Scientist: The target is an ATP-binding protein from Streptomyces, possibly just one domain of it: MCTGEVTVVPQRGRAVPASAAEARQEVEFLLYDRYLTGSAAARQSSTDALLVTSELVTNALVHGGGLTGFRAELAPGGLRLTAQDRSAELPRLRSEPRDLLPGGYGWPLICRLAQEITLRLLPGGGKQISLFLPLD

The starting design is an 87-residue minibinder: VDIIVKNFKSLDEIKKKIESFAKKLEKRSGSYFELDFVEEEGKLLVRLPDFNYKDDEDRYFLISFAFALMEAFPGNPGLRISVRLRR

The predicted pose of the binder on its target:
Amino acid sequence: MCTGEVTVVPQRGRAVPASAAEARQEVEFLLYDRYLTGSAAARQSSTDALLVTSELVTNALVHGGGLTGFRAELAPGGLRLTAQDRSAELPRLRSEPRDLLPGGYGWPLICRLAQEITLRLLPGGGKQISLFLPLD
Amino acid sequence: VDIIVKNFKSLDEIKKKIESFAKKLEKRSGSYFELDFVEEEGKLLVRLPDFNYKDDEDRYFLISFAFALMEAFPGNPGLRISVRLRR
């Protein structure tokens, strides 16, 4: 049945991306149709999701002691991103906007775009951060 | 806005921290925030019905608090905190 494509995201092996660029590519594959056939708003929200993916994974690689798990899934209304790393230490978020560093895509972007953020310390060490990002 | 806390060891300690945060948020925003606690075994749901989830600075502050809440209980590796910013 060559026309019976499944709308479910392909379940490829769960190799952890080696870089933010690899994680971004996984999300690009998930969002491909939105770029091809979507509205300007759908393309913009997809571009925002790619930026958030890069920031989430970079935090794990640079500040989290290494990325130990990554998952991106389409869900009703948006994209769920999950990243695991080796550090139980959480990012120190500034409480005032003027404390934001120039040129960073860090936690301010994530906080602005996410509709849900879940934090969990892992029993064997490290942490998991999950995000739900709306897609138009 | 909902904060969902699971696998806490002391309900009283978690509630005290959340109440302390709400006071800080009131001072920052100039608004009073009523807290609704819904308690279940191992799970605490905290509603902030008057929270302006569309204000970027308030969103950032709330998520900063969720991180601080997690760090306040380092002896509990099972603790899970979720912040939902849309009804």

How does it sit?

Colleague: The binder's second helix lays Tyr60, Ile63, Phe67 and Met70 across a largely hydrophobic target surface that includes Leu90, Leu93, Trp107, Cys111, Ile117 and Leu119. Beside it, the binder's fourth strand pairs backbone to backbone with the target strand from Gln115 to Leu119. Every residue I mention above number 87 is the target's, and the rest are the binder's. All the structures and outcomes are computed predictions about the interface, not measurements.

Scientist: Does Arg59Val/Val83Trp do anything to binding at all?

Colleague: Yes, it's predicted to weaken it. Arg59 hydrogen-bonds to the target backbone at Cys111, Arg112 and Ala114, while valine offers only nonpolar contact with Trp107, Pro108 and Cys111. Trp83 keeps the strand pairing and adds bulk against Ile117 and Leu119. The pose shifts, and either swap could be responsible.

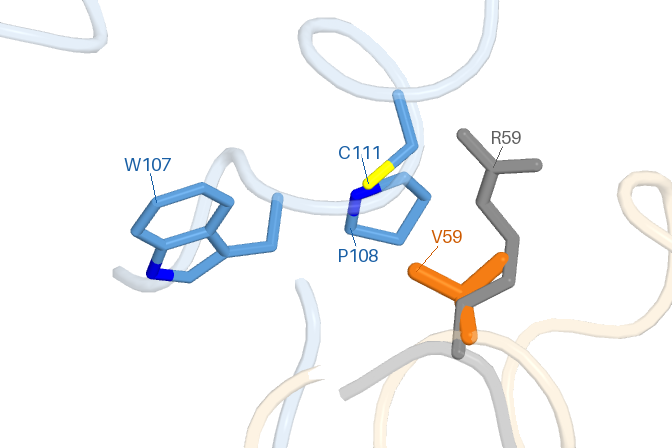
Arg59Val near target Trp107, Pro108 and Cys111, with the old binder overlaid on the new pose, the old side chain gray, the new one orange and target residues blue. Throughout, dashed lines are the polar contacts of just the one model drawn; the text goes by what most predictions agree on, which may be fewer bonds.

Scientist: Pick the right word for Glu57Ile/Arg86Gln: stronger or weaker?

Colleague: Weaker, by prediction. Ile57 touches target Pro97 just as the glutamate does, and Gln86 gives up only a glancing contact with Gln115. Tyr60 slips off Cys111, but these small differences don't clearly explain the drop.

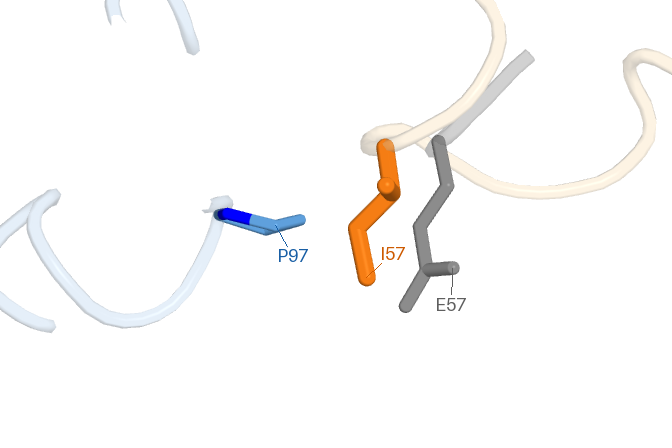
Glu57Ile beside target Pro97.

Scientist: Might Ser82Ile/Arg86Asn make this a weaker binder?

Colleague: Not weaker, just equivalent in the model. On the pairing strand, Ile82 trades serine's hydrogen bond to target Thr118 for contact with both Glu116 and Thr118, and Asn86 rests against Gln115. Gains and losses may cancel, and the starting design remains the running best.

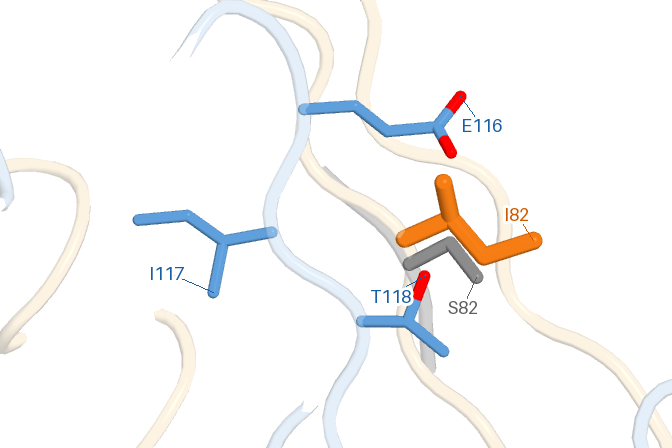
Ser82Ile with target Glu116, Ile117 and Thr118.

Scientist: Should Arg28Gln/Met70Phe be avoided?

Colleague: No, it boosts predicted binding and becomes the running best. Phe70 keeps methionine's contacts with target Leu90, Leu119 and Leu121 and also reaches Arg120 and Lys127. The strand pairing lengthens as Gly78 and Leu79 bond to the Leu121 backbone. A broad, rigid ring plausibly suits this leucine-rich patch, though Gln28, in the first helix, gains a contact with Arg98 and may share the credit.

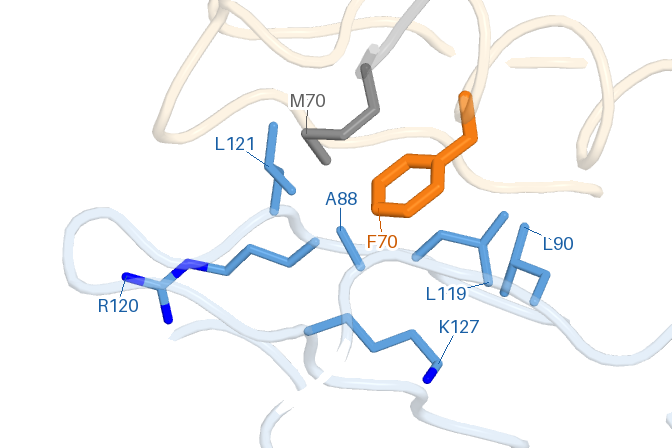
Met70Phe among target Leu90, Leu119, Arg120, Leu121 and Lys127.

Scientist: With those swaps carried forward, does Phe61Asn/Glu71Arg affect binding?

Colleague: Yes, the prediction is weaker. In the running best, Glu71 on the second helix hydrogen-bonds to the backbone of target Leu90. Arg71 still touches that residue but loses the bond, the pose moves, and Phe67 leaves Leu90 and Leu93. Position 61 has no lasting target contact either way, so I suspect the lost bond.

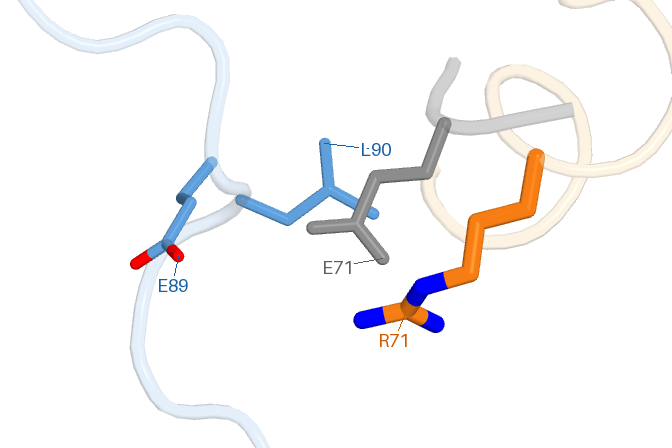
Glu71Arg beside target Glu89 and Leu90.

Scientist: Stronger or weaker for Tyr60Val/Phe61Val?

Colleague: Much weaker, as computed. Tyr60 reaches from the helix to the target loop at Leu93 and Arg94, touching both and hydrogen-bonding to their backbone. Short, nonpolar valine meets Pro108 and Cys111 instead, and the binder shifts. Losing that reach may matter, though Val61, still off the target, could also unsettle the helix.

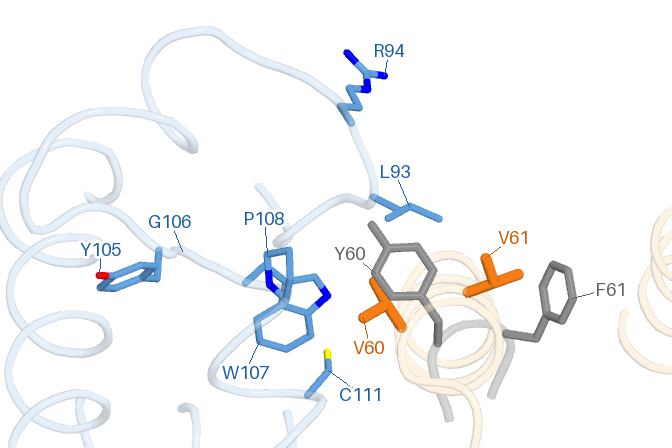
Tyr60Val/Phe61Val with target Leu93, Arg94, Trp107, Pro108 and Cys111.

Scientist: Could you tell me whether Ala68Glu/Glu71Leu weakens the binder?

Colleague: Yes, it's expected to be a far weaker binder. Glu68 forms a salt bridge with target Arg94 where alanine has no contact, but leucine has no polar group to replace Glu71's bond, and it leaves Leu90 altogether. The pose shifts and Phe67 loses Leu93. The new charge pair apparently can't compensate.

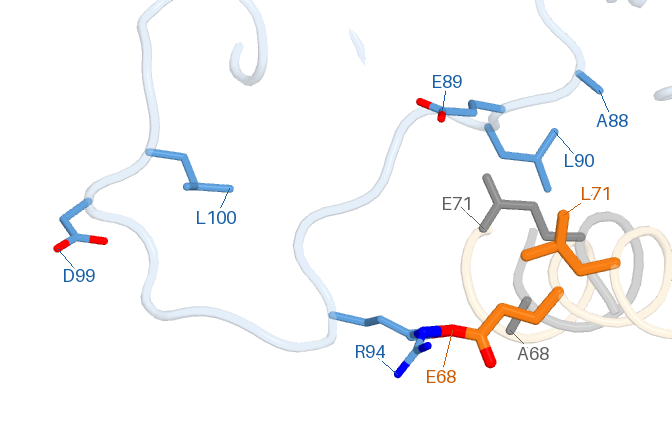
Ala68Glu/Glu71Leu near target Glu89, Leu90 and Arg94.

Scientist: Is Phe21Trp/Glu71Arg one to avoid?

Colleague: Yes, predicted binding drops sharply. Arg71 only grazes target Leu90, again without the backbone bond. Position 21, in the first helix, stays clear of the target with either ring. The larger tryptophan might strain the binder itself, but the contacts don't show why this fares worse than the earlier Arg71 candidate.

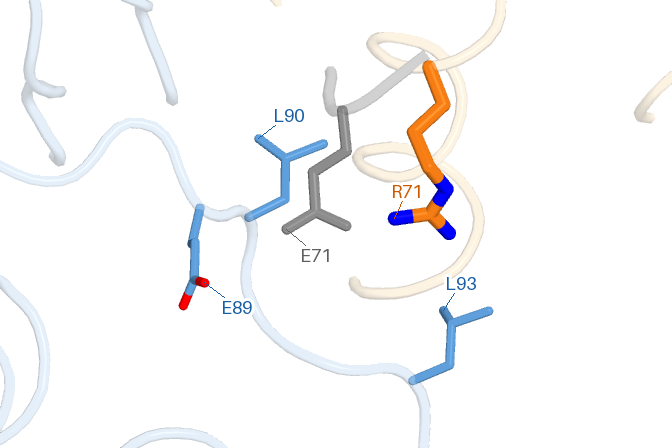
Glu71Arg with target Glu89, Leu90 and Leu93.

Scientist: Does Glu71Asn/Phe73Gln make any difference?

Colleague: Yes, it weakens modelled binding greatly. Asn71 doesn't hold on to target Leu90 here, and Gln73, in the following loop, loses phenylalanine's faint touch on Leu121. As the pose shifts, Phe67 leaves Leu93 and Phe70 leaves Lys127. I can't separate the effects of the two swaps.

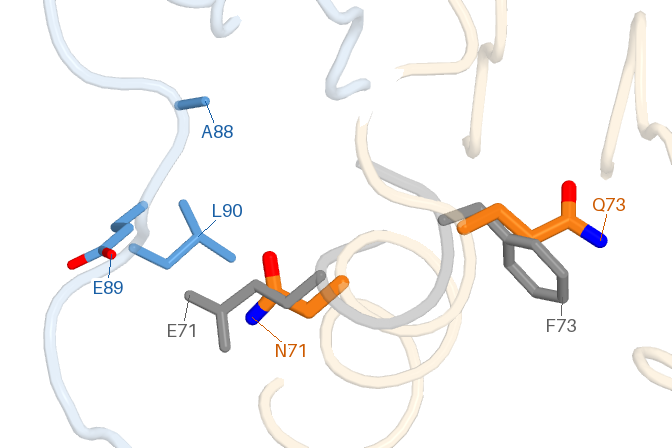
Glu71Asn/Phe73Gln near target Ala88, Glu89 and Leu90.

Scientist: Which word fits Ile63Leu/Glu71Asn, stronger or weaker?

Colleague: Stronger in the prediction, so this is the new running best. Leu63 meets the same hydrophobic target residues as isoleucine: Leu93, Cys111 and Ile117. This time Asn71 keeps the backbone bond to Leu90. Tyr60 gains Trp107 and Pro108, and Ser64 gains Leu93, although Arg59 loses its backbone bonds. Leucine generally suits helices better than isoleucine and may seat this one better. Asn71 has now appeared in both a loss and a gain, so its accompanying swap seems to matter.

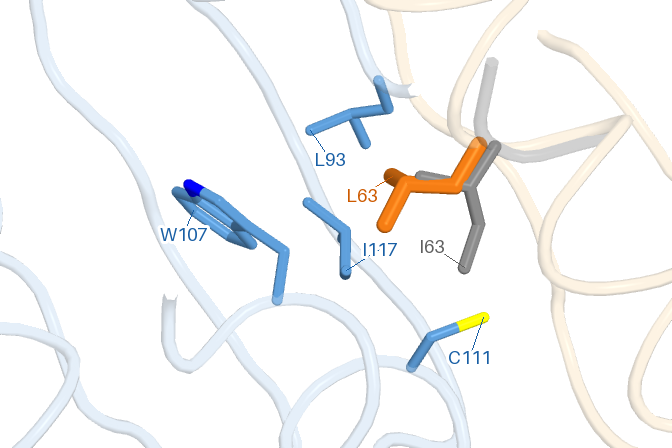
Ile63Leu among target Leu93, Trp107, Cys111 and Ile117.

Scientist: Building on that design, would Phe67Trp/Asn71His give a weaker binder?

Colleague: Yes, a much weaker one, by prediction. Phe67 nestles among target Leu90, Pro91, Leu93, Trp107 and Leu119, and tryptophan, despite its size, loses Trp107. His71 merely brushes Glu89 and Leu90, without asparagine's bond. Gly78 also unpairs from Leu121, so the larger side chains may be prying this end loose.

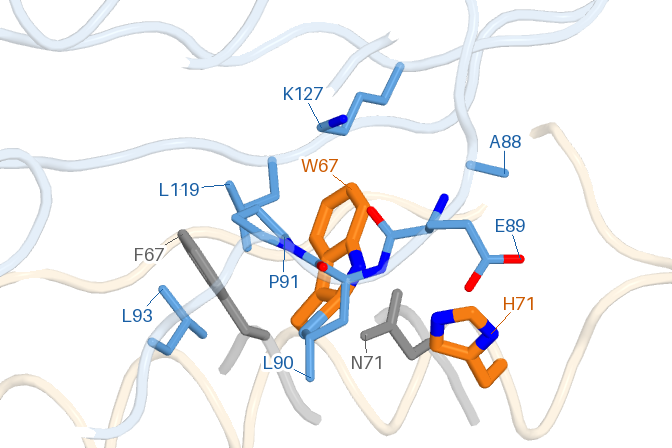
Phe67Trp/Asn71His with target Glu89, Leu90, Pro91, Leu93 and Leu119.

Scientist: Should we steer clear of Tyr60Met/Arg86Asp?

Colleague: Not necessarily; it's predicted to be neutral, and the running best stands. Tyr60 now hydrogen-bonds to target Asp99 and touches Leu93, Trp107, Pro108 and Cys111. Methionine keeps only Leu93 and Cys111. Asp86 still touches Gln115 but loses arginine's bonds to the Arg112 and Gln115 backbone. Arg59 regains bonds to Cys111 and Arg112, which may offset the losses.

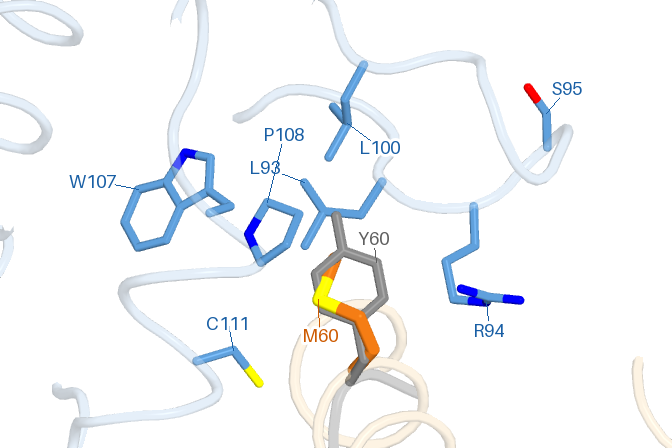
Tyr60Met with target Leu93, Trp107, Pro108 and Cys111.

Scientist: Does Ile4Trp/Phe67Val do anything to binding?

Colleague: Yes, computed binding weakens. Val67 retains target Leu90 and Leu93 but no longer reaches Pro91, Trp107 or Leu119, so it probably underfills the site. Position 4, in the first strand, is off the interface before and after, though an effect on the fold is possible.

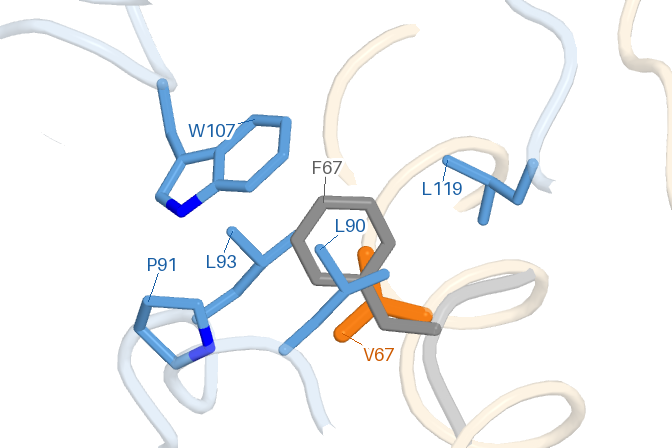
Phe67Val among target Leu90, Pro91, Leu93, Trp107 and Leu119.

Scientist: And Tyr60Leu/Leu79Glu, stronger or weaker?

Colleague: Far weaker, the model says. Leu60 keeps target Trp107, Pro108 and Cys111 but loses Asp99 and Leu93. Glu79 and its neighbor Gly78 both unpair from Leu121, and in the shifted pose Leu63 and Phe67 leave Leu93 too. Methionine at 60 keeps Leu93 whereas valine and leucine don't, so reach may count, but the new charge on the strand could be just as damaging.

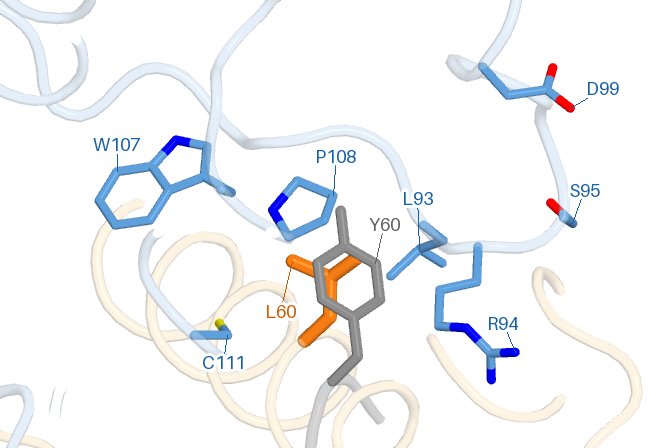
Tyr60Leu with target Leu93, Asp99, Trp107, Pro108 and Cys111.

Scientist: I wonder whether Leu79Gly/Leu85Phe makes it a weaker binder.

Colleague: Yes, it's predicted to be weaker. Both positions keep their backbone bonds to the target. However, Leu85, just past the strand, tucks against Cys111 and Ile117, and phenylalanine doesn't. Arg86 next door also lets go of Arg112 and Gln115. The ring may fit that corner poorly, and flexible glycine may loosen the strand.

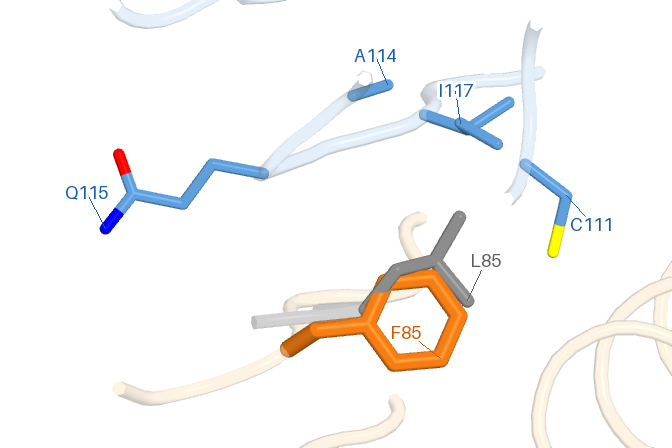
Leu85Phe near target Cys111, Ala114, Gln115 and Ile117.

Scientist: Should Phe70Lys/Val83Phe be avoided?

Colleague: Yes, predicted binding falls steeply, and the binder's placement is too uncertain to read contacts from. Lysine would put a positive charge where Phe70 lies among target leucines, near the positive Arg120 and Lys127. Phe83 would add bulk where valine pairs with Ile117. Either could be disruptive, but that is inference.

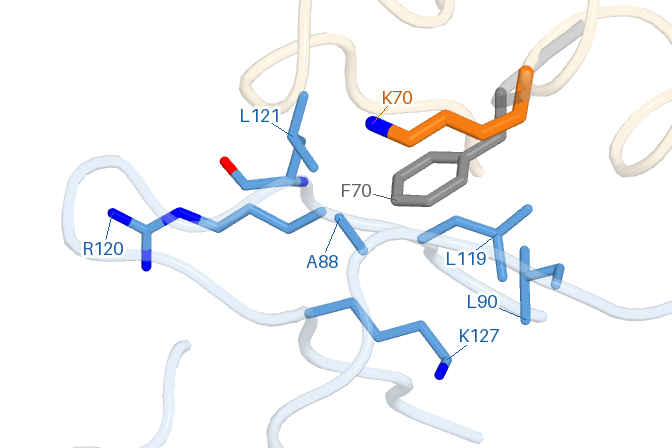
Phe70Lys overlaid on the earlier design's pose, with target Leu90, Leu119, Arg120, Leu121 and Lys127.

Scientist: Does Phe70Met/Pro77Ile change binding at all?

Colleague: Yes, it's predicted to be far weaker, again with no dependable placement. It removes Phe70's ring and the loop proline that touches target Pro123. The starting design docks with Met70, so methionine alone seems an incomplete explanation. Proline's rigidity may help set up the pairing strand that follows.

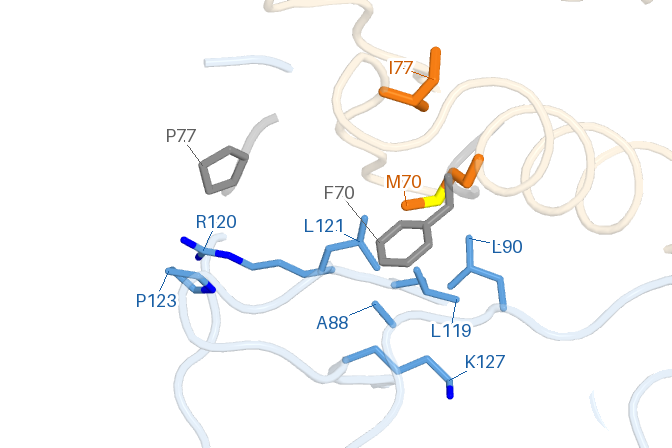
Phe70Met/Pro77Ile with target Leu90, Leu119, Leu121, Pro123 and Lys127.

Scientist: Which design comes out best overall?

Colleague: The one carrying Arg28Gln/Ile63Leu/Met70Phe/Glu71Asn. It is predicted to bind far better than the start, with a confidently modelled interface. Its sequence is: VDIIVKNFKSLDEIKKKIESFAKKLEKQSGSYFELDFVEEEGKLLVRLPDFNYKDDEDRYFLLSFAFALFNAFPGNPGLRISVRLRR

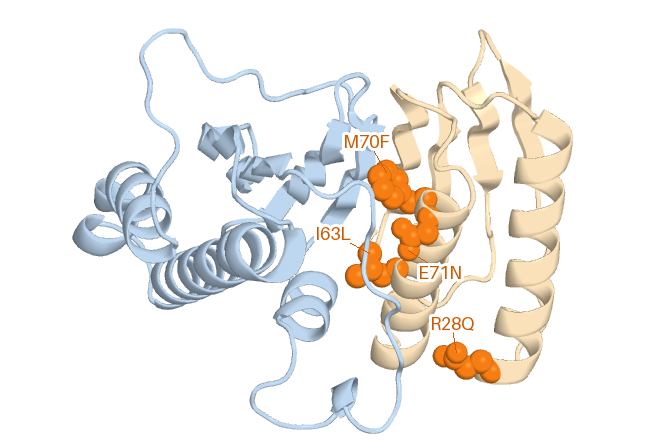
The final complex, with the target pale blue, the binder pale orange and side chains that differ from the start as orange spheres.

Scientist: So what does this target want from a binder?

Colleague: The predictions favor a hydrophobic helix face beside a paired strand, though the swaps come in pairs, so each preference is an inference. On the helix, they favor leucine at 63 against target Leu93, Cys111 and Ile117, phenylalanine at 67 reaching from Leu90 to Trp107, and phenylalanine at 70 over Leu119 and Leu121. Position 60 suits a long side chain that reaches Leu93, either tyrosine or, in one candidate, methionine. Position 71 suits a polar group that bonds to the Leu90 backbone, as glutamate and asparagine can in the right setting.

Along the strand, they favor unbroken pairing with the target from Gln115 to Leu121, keeping Pro77, Leu79, Val83 and Leu85, while positions 82 and 86 look more forgiving. They disfavor candidates with valine or leucine at 60, valine or tryptophan at 67, lysine at 70, arginine, leucine or histidine at 71, glutamate or glycine at 79, or aromatic bulk at 83 or 85.